# Reshaping a nanobody against archaeal ribosomal protein eL18

The target is the archaeal large ribosomal subunit protein eL18: MTRRNDKSNPRLAELIRLLKQTSRENEVEIWSDIASRLEKSRKNYAEVNVSKINRYAQEGETLIVPGKVLGSGVVEAGVTVAALSFSDAAVSKITEAKGQCISIEQLLSQNPKGSRTRILR

The starting nanobody, numbered sequentially along its chain: ELQLVESGGGLVQAGGSLTVSCAASGFPFEYYEMGWSRQAPGKERELVAYIIDPSHIYYEDTVKGRFTISRDNAKNTLYLQMNSLKPEDTAMYYCARDLWSFGGDAYWGQGTQVTVSG

Predicted complex (target, then binder):
Amino acid sequence: MTRRNDKSNPRLAELIRLLKQTSRENEVEIWSDIASRLEKSRKNYAEVNVSKINRYAQEGETLIVPGKVLGSGVVEAGVTVAALSFSDAAVSKITEAKGQCISIEQLLSQNPKGSRTRILR
Amino acid sequence: ELQLVESGGGLVQAGGSLTVSCAASGFPFEYYEMGWSRQAPGKERELVAYIIDPSHIYYEDTVKGRFTISRDNAKNTLYLQMNSLKPEDTAMYYCARDLWSFGGDAYWGQGTQVTVSG
Repeated sequence: MTRRNDKSNPRLAELIRLLKQTSRENEVEIWSDIASRLEKSRKNYAEVNVSKINRYAQEGETLIVPGKVLGSGVVEAGVTVAALSFSDAAVSKITEAKGQCISIEQLLSQNPKGSRTRILR
Repeated sequence: ELQLVESGGGLVQAGGSLTVSCAASGFPFEYYEMGWSRQAPGKERELVAYIIDPSHIYYEDTVKGRFTISRDNAKNTLYLQMNSLKPEDTAMYYCARDLWSFGGDAYWGQGTQVTVSG
């Protein structure tokens, strides 16, 4: 029952399984890439502030953060961001800019082909 | 101010049904994974279920098929419908935000007691 690492986390385990499955079924490498990143140590998980999201946002792309989105800085573009988690400040800033905060699970269901997605870390 | 307030616990006979609720406030409820954990006397707290949205739900194996988690984002409320209750379901049931968050600690309510007799 001790929290030794994130791999004992049932949500993380299921997400990794779904990523690999979706990658195989749709022949899309981005999902297996994300799965590989999440199988590694939690130290390798991304921590991305909204300011970086604002700098790298491109029209029509969904940004995938294999980690946590943090609320430092400004975001002005209406960007869809998928991540493992969001700080309260990040949610507020992204939604106020008419963007969307979604889970990676939701992104897999909505866009299994991975069209117009990009990993940001 | 973030608050999670559970209600609806009580004493119920084995085989019976009960719904517990969690009223949430102080954050934009619909953007967060919500879940239920439980802790029986002398045992460690264990996951019961979590919900991201109606298409992304998880149940622990011992409750799958008997319990149903749901949420009403318009009312900022999380639910757990418990059917076919067994004495081993007796526990304090806790509502949580970000129960299995990857980058932070979960927020917990104070809990509501469910006791299954017989």

Every structure here, and every gain, loss or neutral effect, is computed rather than measured.

## 1. p.Arg97His

The binder's Arg97, in CDR3, forms a salt bridge with target Asp88. If the p.Arg97His variant were made, would it lose grip on the target?

Yes, its predicted grip loosens greatly. His97 finds no steady partner, and the binder shifts. Histidine, shorter and mostly uncharged, probably cannot replace the charge pair.

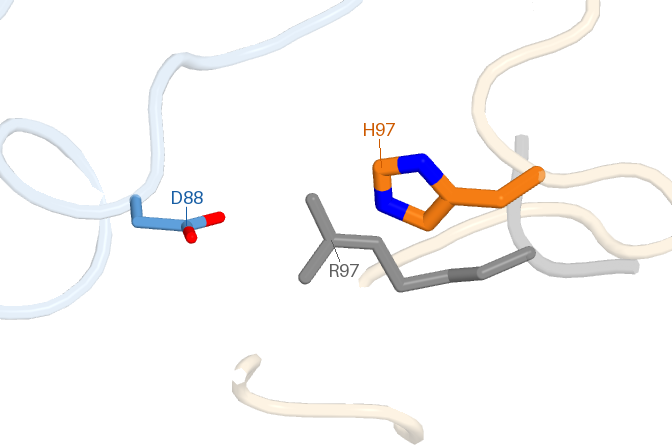
Close-up of p.Arg97His with target Asp88, showing the old side chain in gray, the new in orange and the target in blue. In every panel, a dashed line is a polar contact in that particular model; a bond that most other predictions lack is treated as absent in the text.

## 2. p.Tyr50Arg

Tyr50, in the binder's CDR2, rests against target Arg11. Does p.Tyr50Arg disrupt association?

Yes, predicted association suffers severely, and no reliable pose emerges. Placing a positive charge beside Arg11 while removing its aromatic support is a plausible cause.

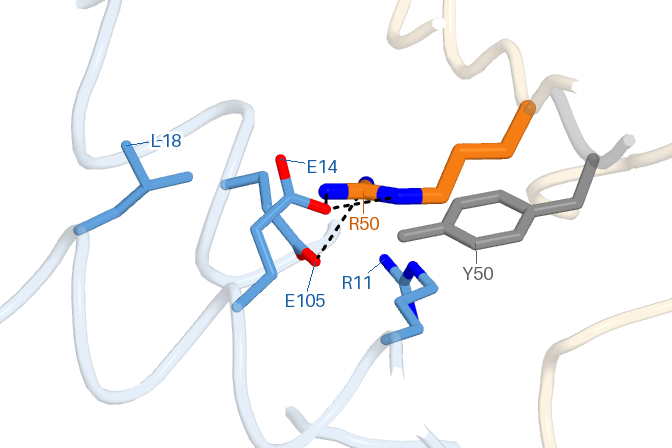
The p.Tyr50Arg change with target Arg11, Glu14, Leu18 and Glu105.

## 3. p.Tyr31Phe and p.Phe102Arg

In CDR1, Tyr31 lies against target Val91 and Thr95. In CDR3, Phe102 contacts target Leu12 and Leu84, and its backbone hydrogen-bonds to Arg42. How would you characterise the outcome of p.Tyr31Phe with p.Phe102Arg?

Predicted binding is greatly impaired. The pose moves, with Phe31 keeping the old contacts and Arg102 only grazing Arg42. Lost hydrophobic packing at 102 is the likelier cause, though neither change is tested alone.

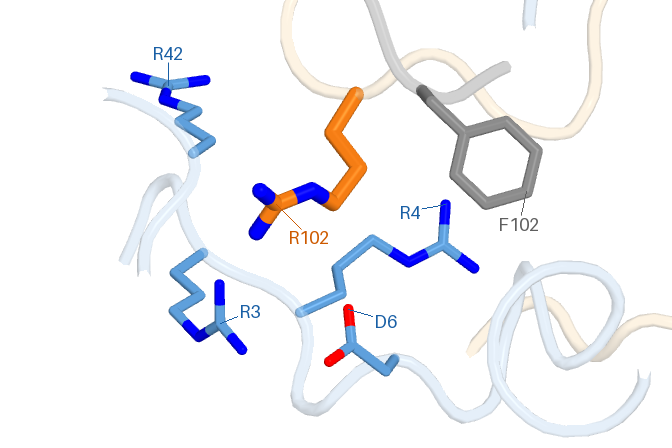
The p.Phe102Arg change with target Arg3, Arg4, Asp6 and Arg42, the old binder overlaid on the new pose.

## 4. p.Ile52Thr

Ile52, in CDR2, nestles among target Arg11, Ser103, Glu105 and Gln106. Can you tell whether p.Ile52Thr damages the interface?

Yes, binding is predicted to suffer badly, and the binder cannot be placed with confidence. Threonine keeps the branching but is smaller and polar, so it probably fills this spot poorly.

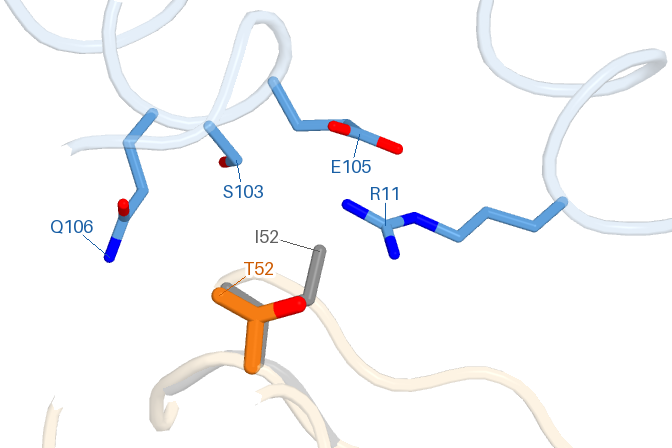
The p.Ile52Thr variant overlaid on the earlier pose, with target Arg11, Ser103, Glu105 and Gln106.

## 5. p.Trp100Lys

Trp100, in CDR3, covers target Asn9, Pro10 and Arg11, and its backbone hydrogen-bonds to Asn9. Would a p.Trp100Lys variant lose grip?

Yes, the modelled grip loosens. Lys100 merely brushes target Asn9 and Arg42. A flexible, positive side chain may settle poorly near the target's arginines.

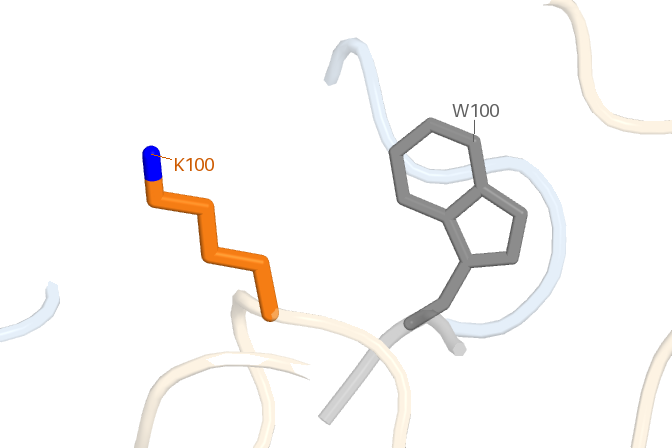
The p.Trp100Lys change, with the old binder overlaid on the new pose.

## 6. p.Trp100Asp

The binder again starts with Trp100 against target Asn9, Pro10 and Arg11. Does p.Trp100Asp disrupt association?

Yes, computed association is heavily disrupted. There is no dependable pose to inspect, but this version of the binder may rely on packing that a short carboxylate cannot supply.

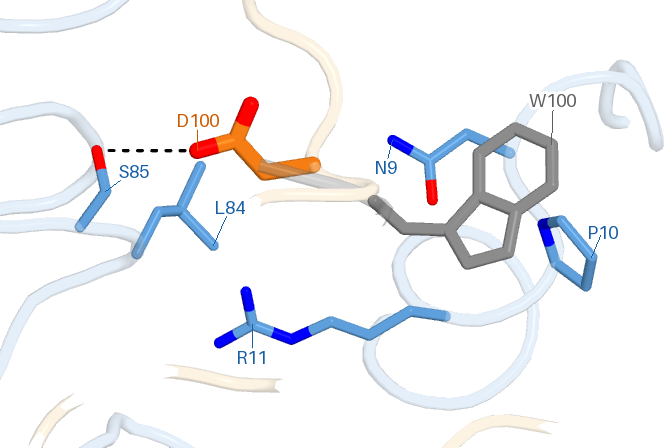
The p.Trp100Asp change with target Asn9, Pro10, Arg11, Leu84 and Ser85.

## 7. p.Ile52Tyr and p.Tyr58Leu

In CDR2, Ile52 touches target Arg11, Ser103, Glu105 and Gln106, while Tyr58 leans on target Pro10. What is the binding outcome of p.Ile52Tyr with p.Tyr58Leu?

Predicted binding is sharply impaired, and the pose is uncertain. Tyrosine may crowd position 52, or leucine may cover the proline less well than a ring does. The trial cannot separate these effects.

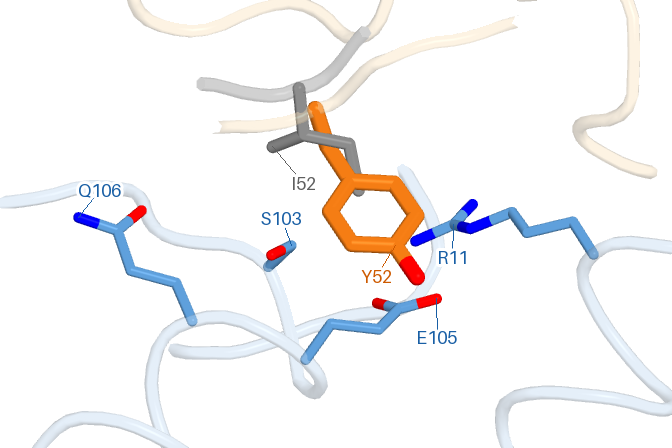
The p.Ile52Tyr change with target Arg11, Ser103, Glu105 and Gln106.

## 8. p.Trp100Ile

The binder's large Trp100 spans target Asn9, Pro10 and Arg11. Could you say whether p.Trp100Ile damages the interface?

No, binding is predicted to hold about level. Ile100 sits against Asn9 and Arg11, suggesting that a smaller hydrophobic group can stand in for the indole. The starting design remains the running best.

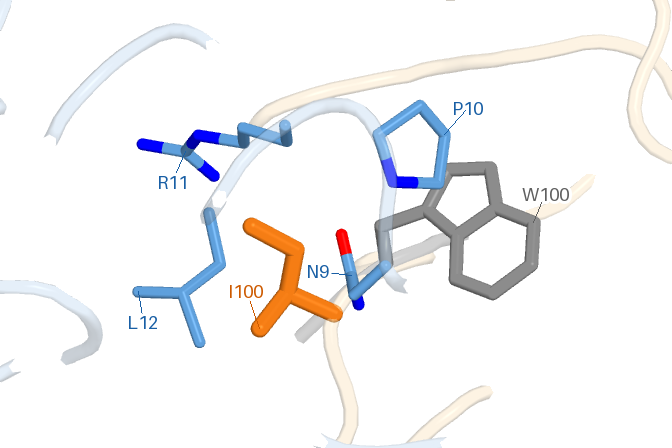
The p.Trp100Ile change with target Asn9, Pro10, Arg11 and Leu12.

## 9. p.Ile52Leu

Return to binder Ile52, between target Arg11, Ser103, Glu105 and Gln106. If p.Ile52Leu were made, would the binder lose grip?

Yes, its predicted grip loosens. Leu52 keeps Arg11 and Glu105 but loses Ser103 and Gln106. Since the two side chains are isomers, shape appears to matter here as well as hydrophobicity.

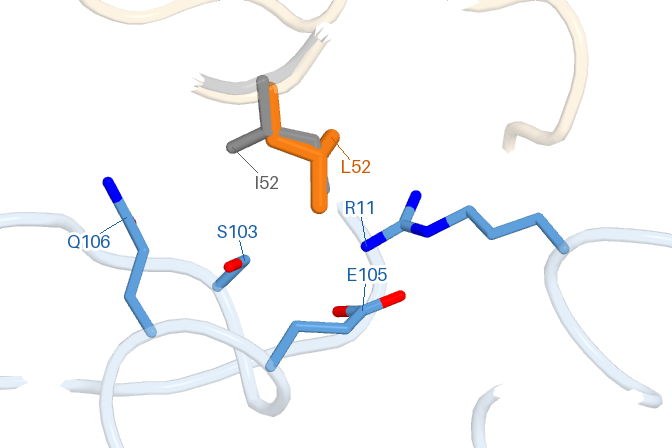
The p.Ile52Leu change with target Arg11, Ser103, Glu105 and Gln106.

## 10. p.Gly104Tyr

Gly104, in CDR3, scarcely reaches target Arg42 and Lys68. Does p.Gly104Tyr disrupt association?

No, predicted association is promoted. Tyr104 lies against target Lys68 and Ser85 and hydrogen-bonds to the Lys68 backbone. The ring probably fills space that glycine leaves empty. This variant becomes the running best.

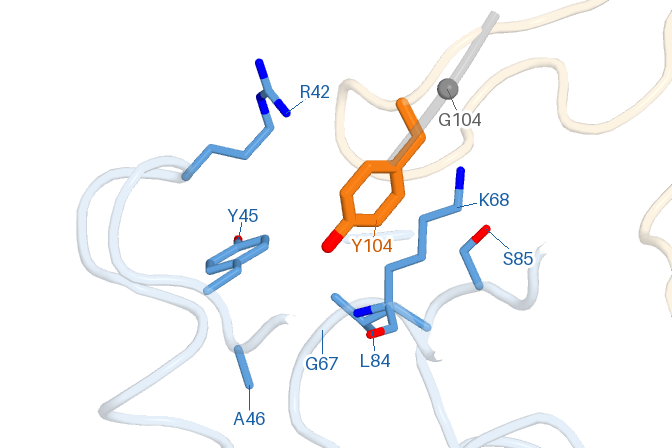
The p.Gly104Tyr change amid target residues including Arg42, Lys68 and Ser85.

## 11. p.Trp100Leu

In the running best, Trp100 touches target Asn9 and Pro10, with a backbone hydrogen bond to Asn9. How would you characterise the effect of p.Trp100Leu?

Predicted binding improves. Leu100 lacks that hydrogen bond but contacts Asn9, Pro10 and Arg11, so its compact shape may follow this surface better. The change is carried forward.

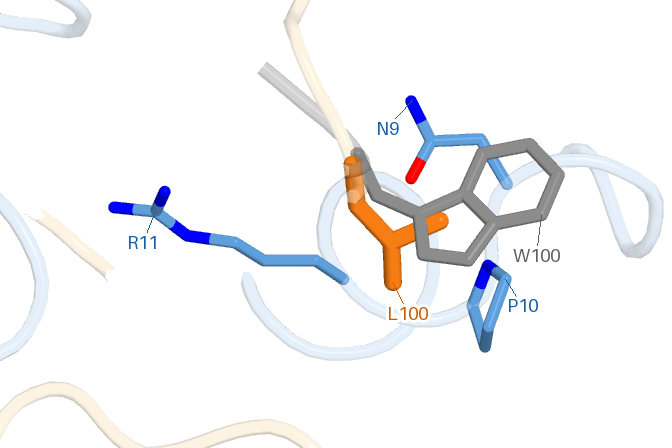
The p.Trp100Leu change with target Asn9, Pro10 and Arg11.

## 12. p.Phe102Val

Binder Phe102 now presses against target Arg11, Leu12 and Leu84, its backbone bonded to Arg42. Can you tell whether p.Phe102Val damages the interface?

Yes, binding is expected to suffer. Val102 touches target Arg42, Tyr45 and Leu84, and its backbone hydrogen-bonds to Ser85, but it leaves Arg11 and Leu12. Other CDR3 residues gain contacts while CDR1 loses some. Valine probably lacks the ring's reach.

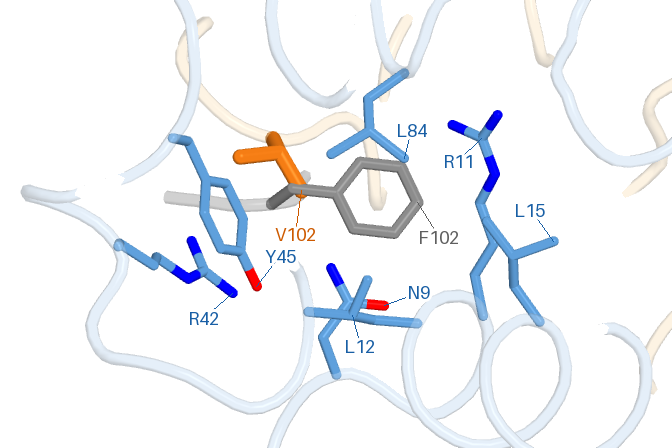
The p.Phe102Val change amid target residues including Arg11, Leu12, Arg42, Tyr45 and Leu84.

## 13. p.Pro28Leu and p.Tyr32Phe

In CDR1, Pro28 and Tyr32 both touch target Val91. Tyr32 also hydrogen-bonds to target Asp88 and to the backbones of Phe86 and Asp88. Would a variant with p.Pro28Leu and p.Tyr32Phe lose grip?

No, its modelled grip tightens. Both new residues meet Val91, Phe32 rests on Asp88, and binder Leu100 gains a backbone hydrogen bond to target Arg11. Nonpolar packing may outweigh the tyrosine's lost bonds, though neither change can be credited alone. Both join the running best.

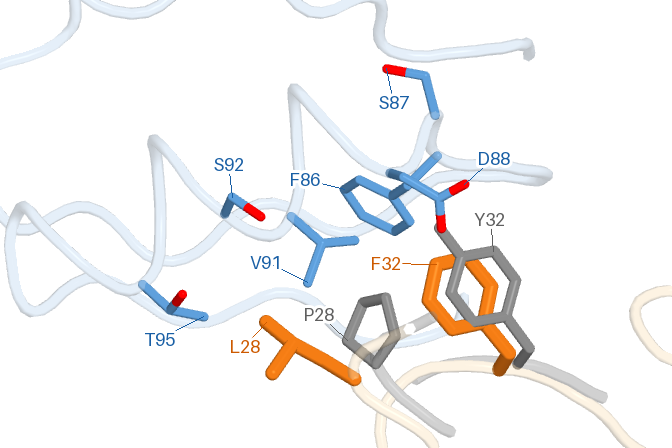
The p.Pro28Leu and p.Tyr32Phe changes amid target residues including Phe86, Asp88 and Val91.

## 14. p.Leu100Asp

Binder Leu100 now contacts target Pro10 and Arg11, with its backbone bonded to Arg11. Does p.Leu100Asp disrupt association?

No, predicted association is essentially unaffected. Asp100 only skims target Asn9, while binder Glu33 gains packing against Arg11. The contacts do not fully explain the contrast with trial 6, but the changes accumulated elsewhere may make position 100 less critical. The running best keeps leucine.

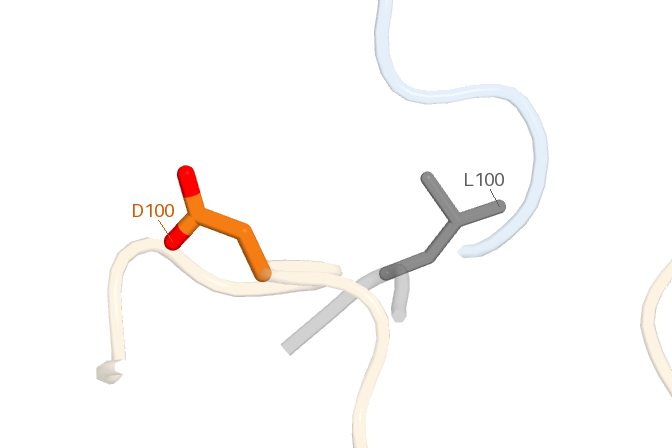
The p.Leu100Asp change, with the old binder overlaid on the new pose.

## 15. p.His56Ala

His56, in CDR2, lies against target Glu105 and Gln106 and hydrogen-bonds to Ser109 and the Glu105 backbone. What is the binding outcome of p.His56Ala?

Computed binding is impaired. Ala56 makes no lasting contact, and binder Ile52 and Asp53 both lose Gln106. The imidazole probably steadies this loop as well as making its own bonds.

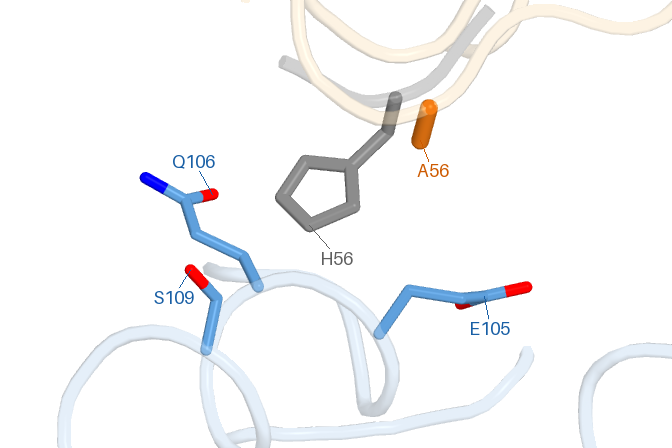
The p.His56Ala change with target Glu105, Gln106 and Ser109.

## 16. p.Asp53Ser and p.Tyr58Phe

In CDR2, Asp53 hydrogen-bonds to target Gln106, and Tyr58 covers target Pro10. Could you say whether p.Asp53Ser with p.Tyr58Phe damages the interface?

Yes, binding is predicted to suffer. Phe58 still covers Pro10, but Ser53 hardly reaches Gln106, and binder Ile52 loses target Ser103. The missing hydrogen bond is the likelier cause, although the pairing leaves that unproven.

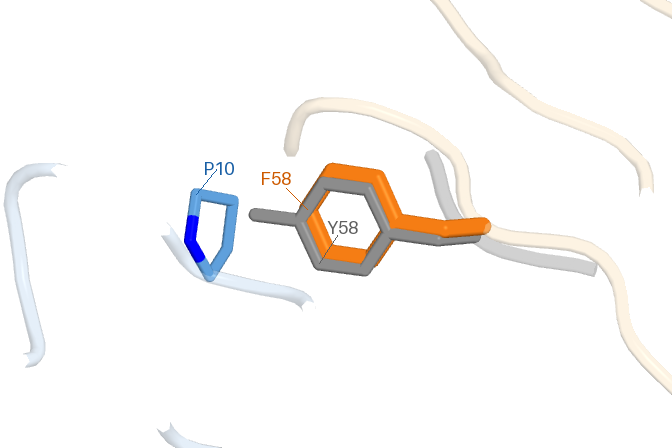
The p.Tyr58Phe change with target Pro10.

## 17. p.Tyr50Glu

Binder Tyr50 still supports target Arg11. If the p.Tyr50Glu variant were made, would it lose grip?

Yes, its predicted grip loosens. Glu50 makes only glancing contact with Arg11, binder Glu33 loses its salt bridge to that arginine, and binder Tyr104 loses its hydrogen bond to target Lys68. With both charges faring poorly at 50, aromatic packing seems to be what counts.

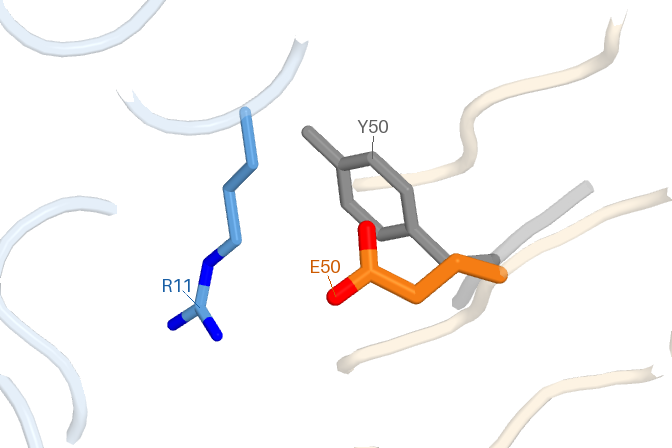
The p.Tyr50Glu change with target Arg11.

## 18. p.Arg97His and p.Tyr104Glu

In CDR3, Arg97 pairs with target Asp88, while Tyr104 contacts target Arg42, Lys68 and Ser85 and bonds to the Lys68 backbone. Do p.Arg97His and p.Tyr104Glu together disrupt association?

Yes, predicted association is severely disrupted. The pose shifts, His97 just brushes Asp88, and Glu104 finds no stable partner. Trial 1 suggests that losing the salt bridge is costly by itself, so the glutamate's share is unclear.

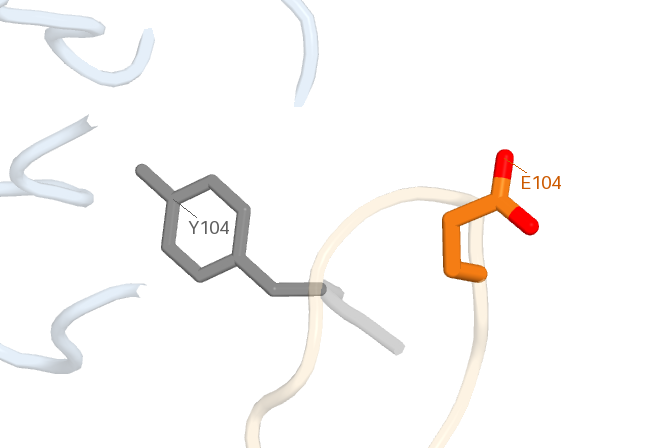
The p.Tyr104Glu change, with the old binder overlaid on the new pose.

## What this target wants from a binder

The overall best design comes from trial 13 and carries p.Pro28Leu, p.Tyr32Phe, p.Trp100Leu and p.Gly104Tyr. It is predicted to bind far better than the start, with a confidently modelled interface.

Its sequence: ELQLVESGGGLVQAGGSLTVSCAASGFLFEYFEMGWSRQAPGKERELVAYIIDPSHIYYEDTVKGRFTISRDNAKNTLYLQMNSLKPEDTAMYYCARDLLSFGYDAYWGQGTQVTVSG

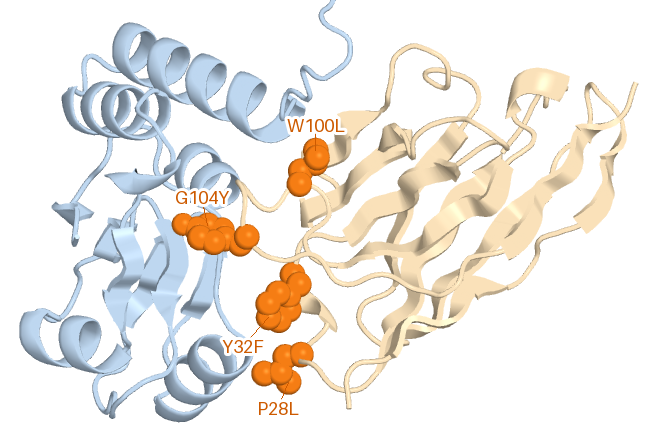
The final complex, with the target pale blue, the binder pale orange and the changed side chains as orange spheres.

The predictions favor keeping the binder's salt bridges, from Arg97 to target Asp88 and from Glu33 to target Arg11, though Glu33 is never varied. In CDR2, they favor aromatic Tyr50 against target Arg11, isoleucine's particular shape at 52, and hydrogen bonds from His56 and probably Asp53 to the target helix bearing Gln106.

In CDR3, they favor Phe102 against the target's Leu12, Leu15 and Leu84, and tyrosine at 104 beside target Lys68. Leucine suits binder position 100, whose tolerance appears to depend on the rest of the interface. In CDR1, the nonpolar pair Leu28 and Phe32 is favored around target Val91.

The predictions argue against shrinking side chains that already fit, and against trading the rings at binder positions 50, 102 and possibly 104 for charges, even when an opposite charge lies nearby.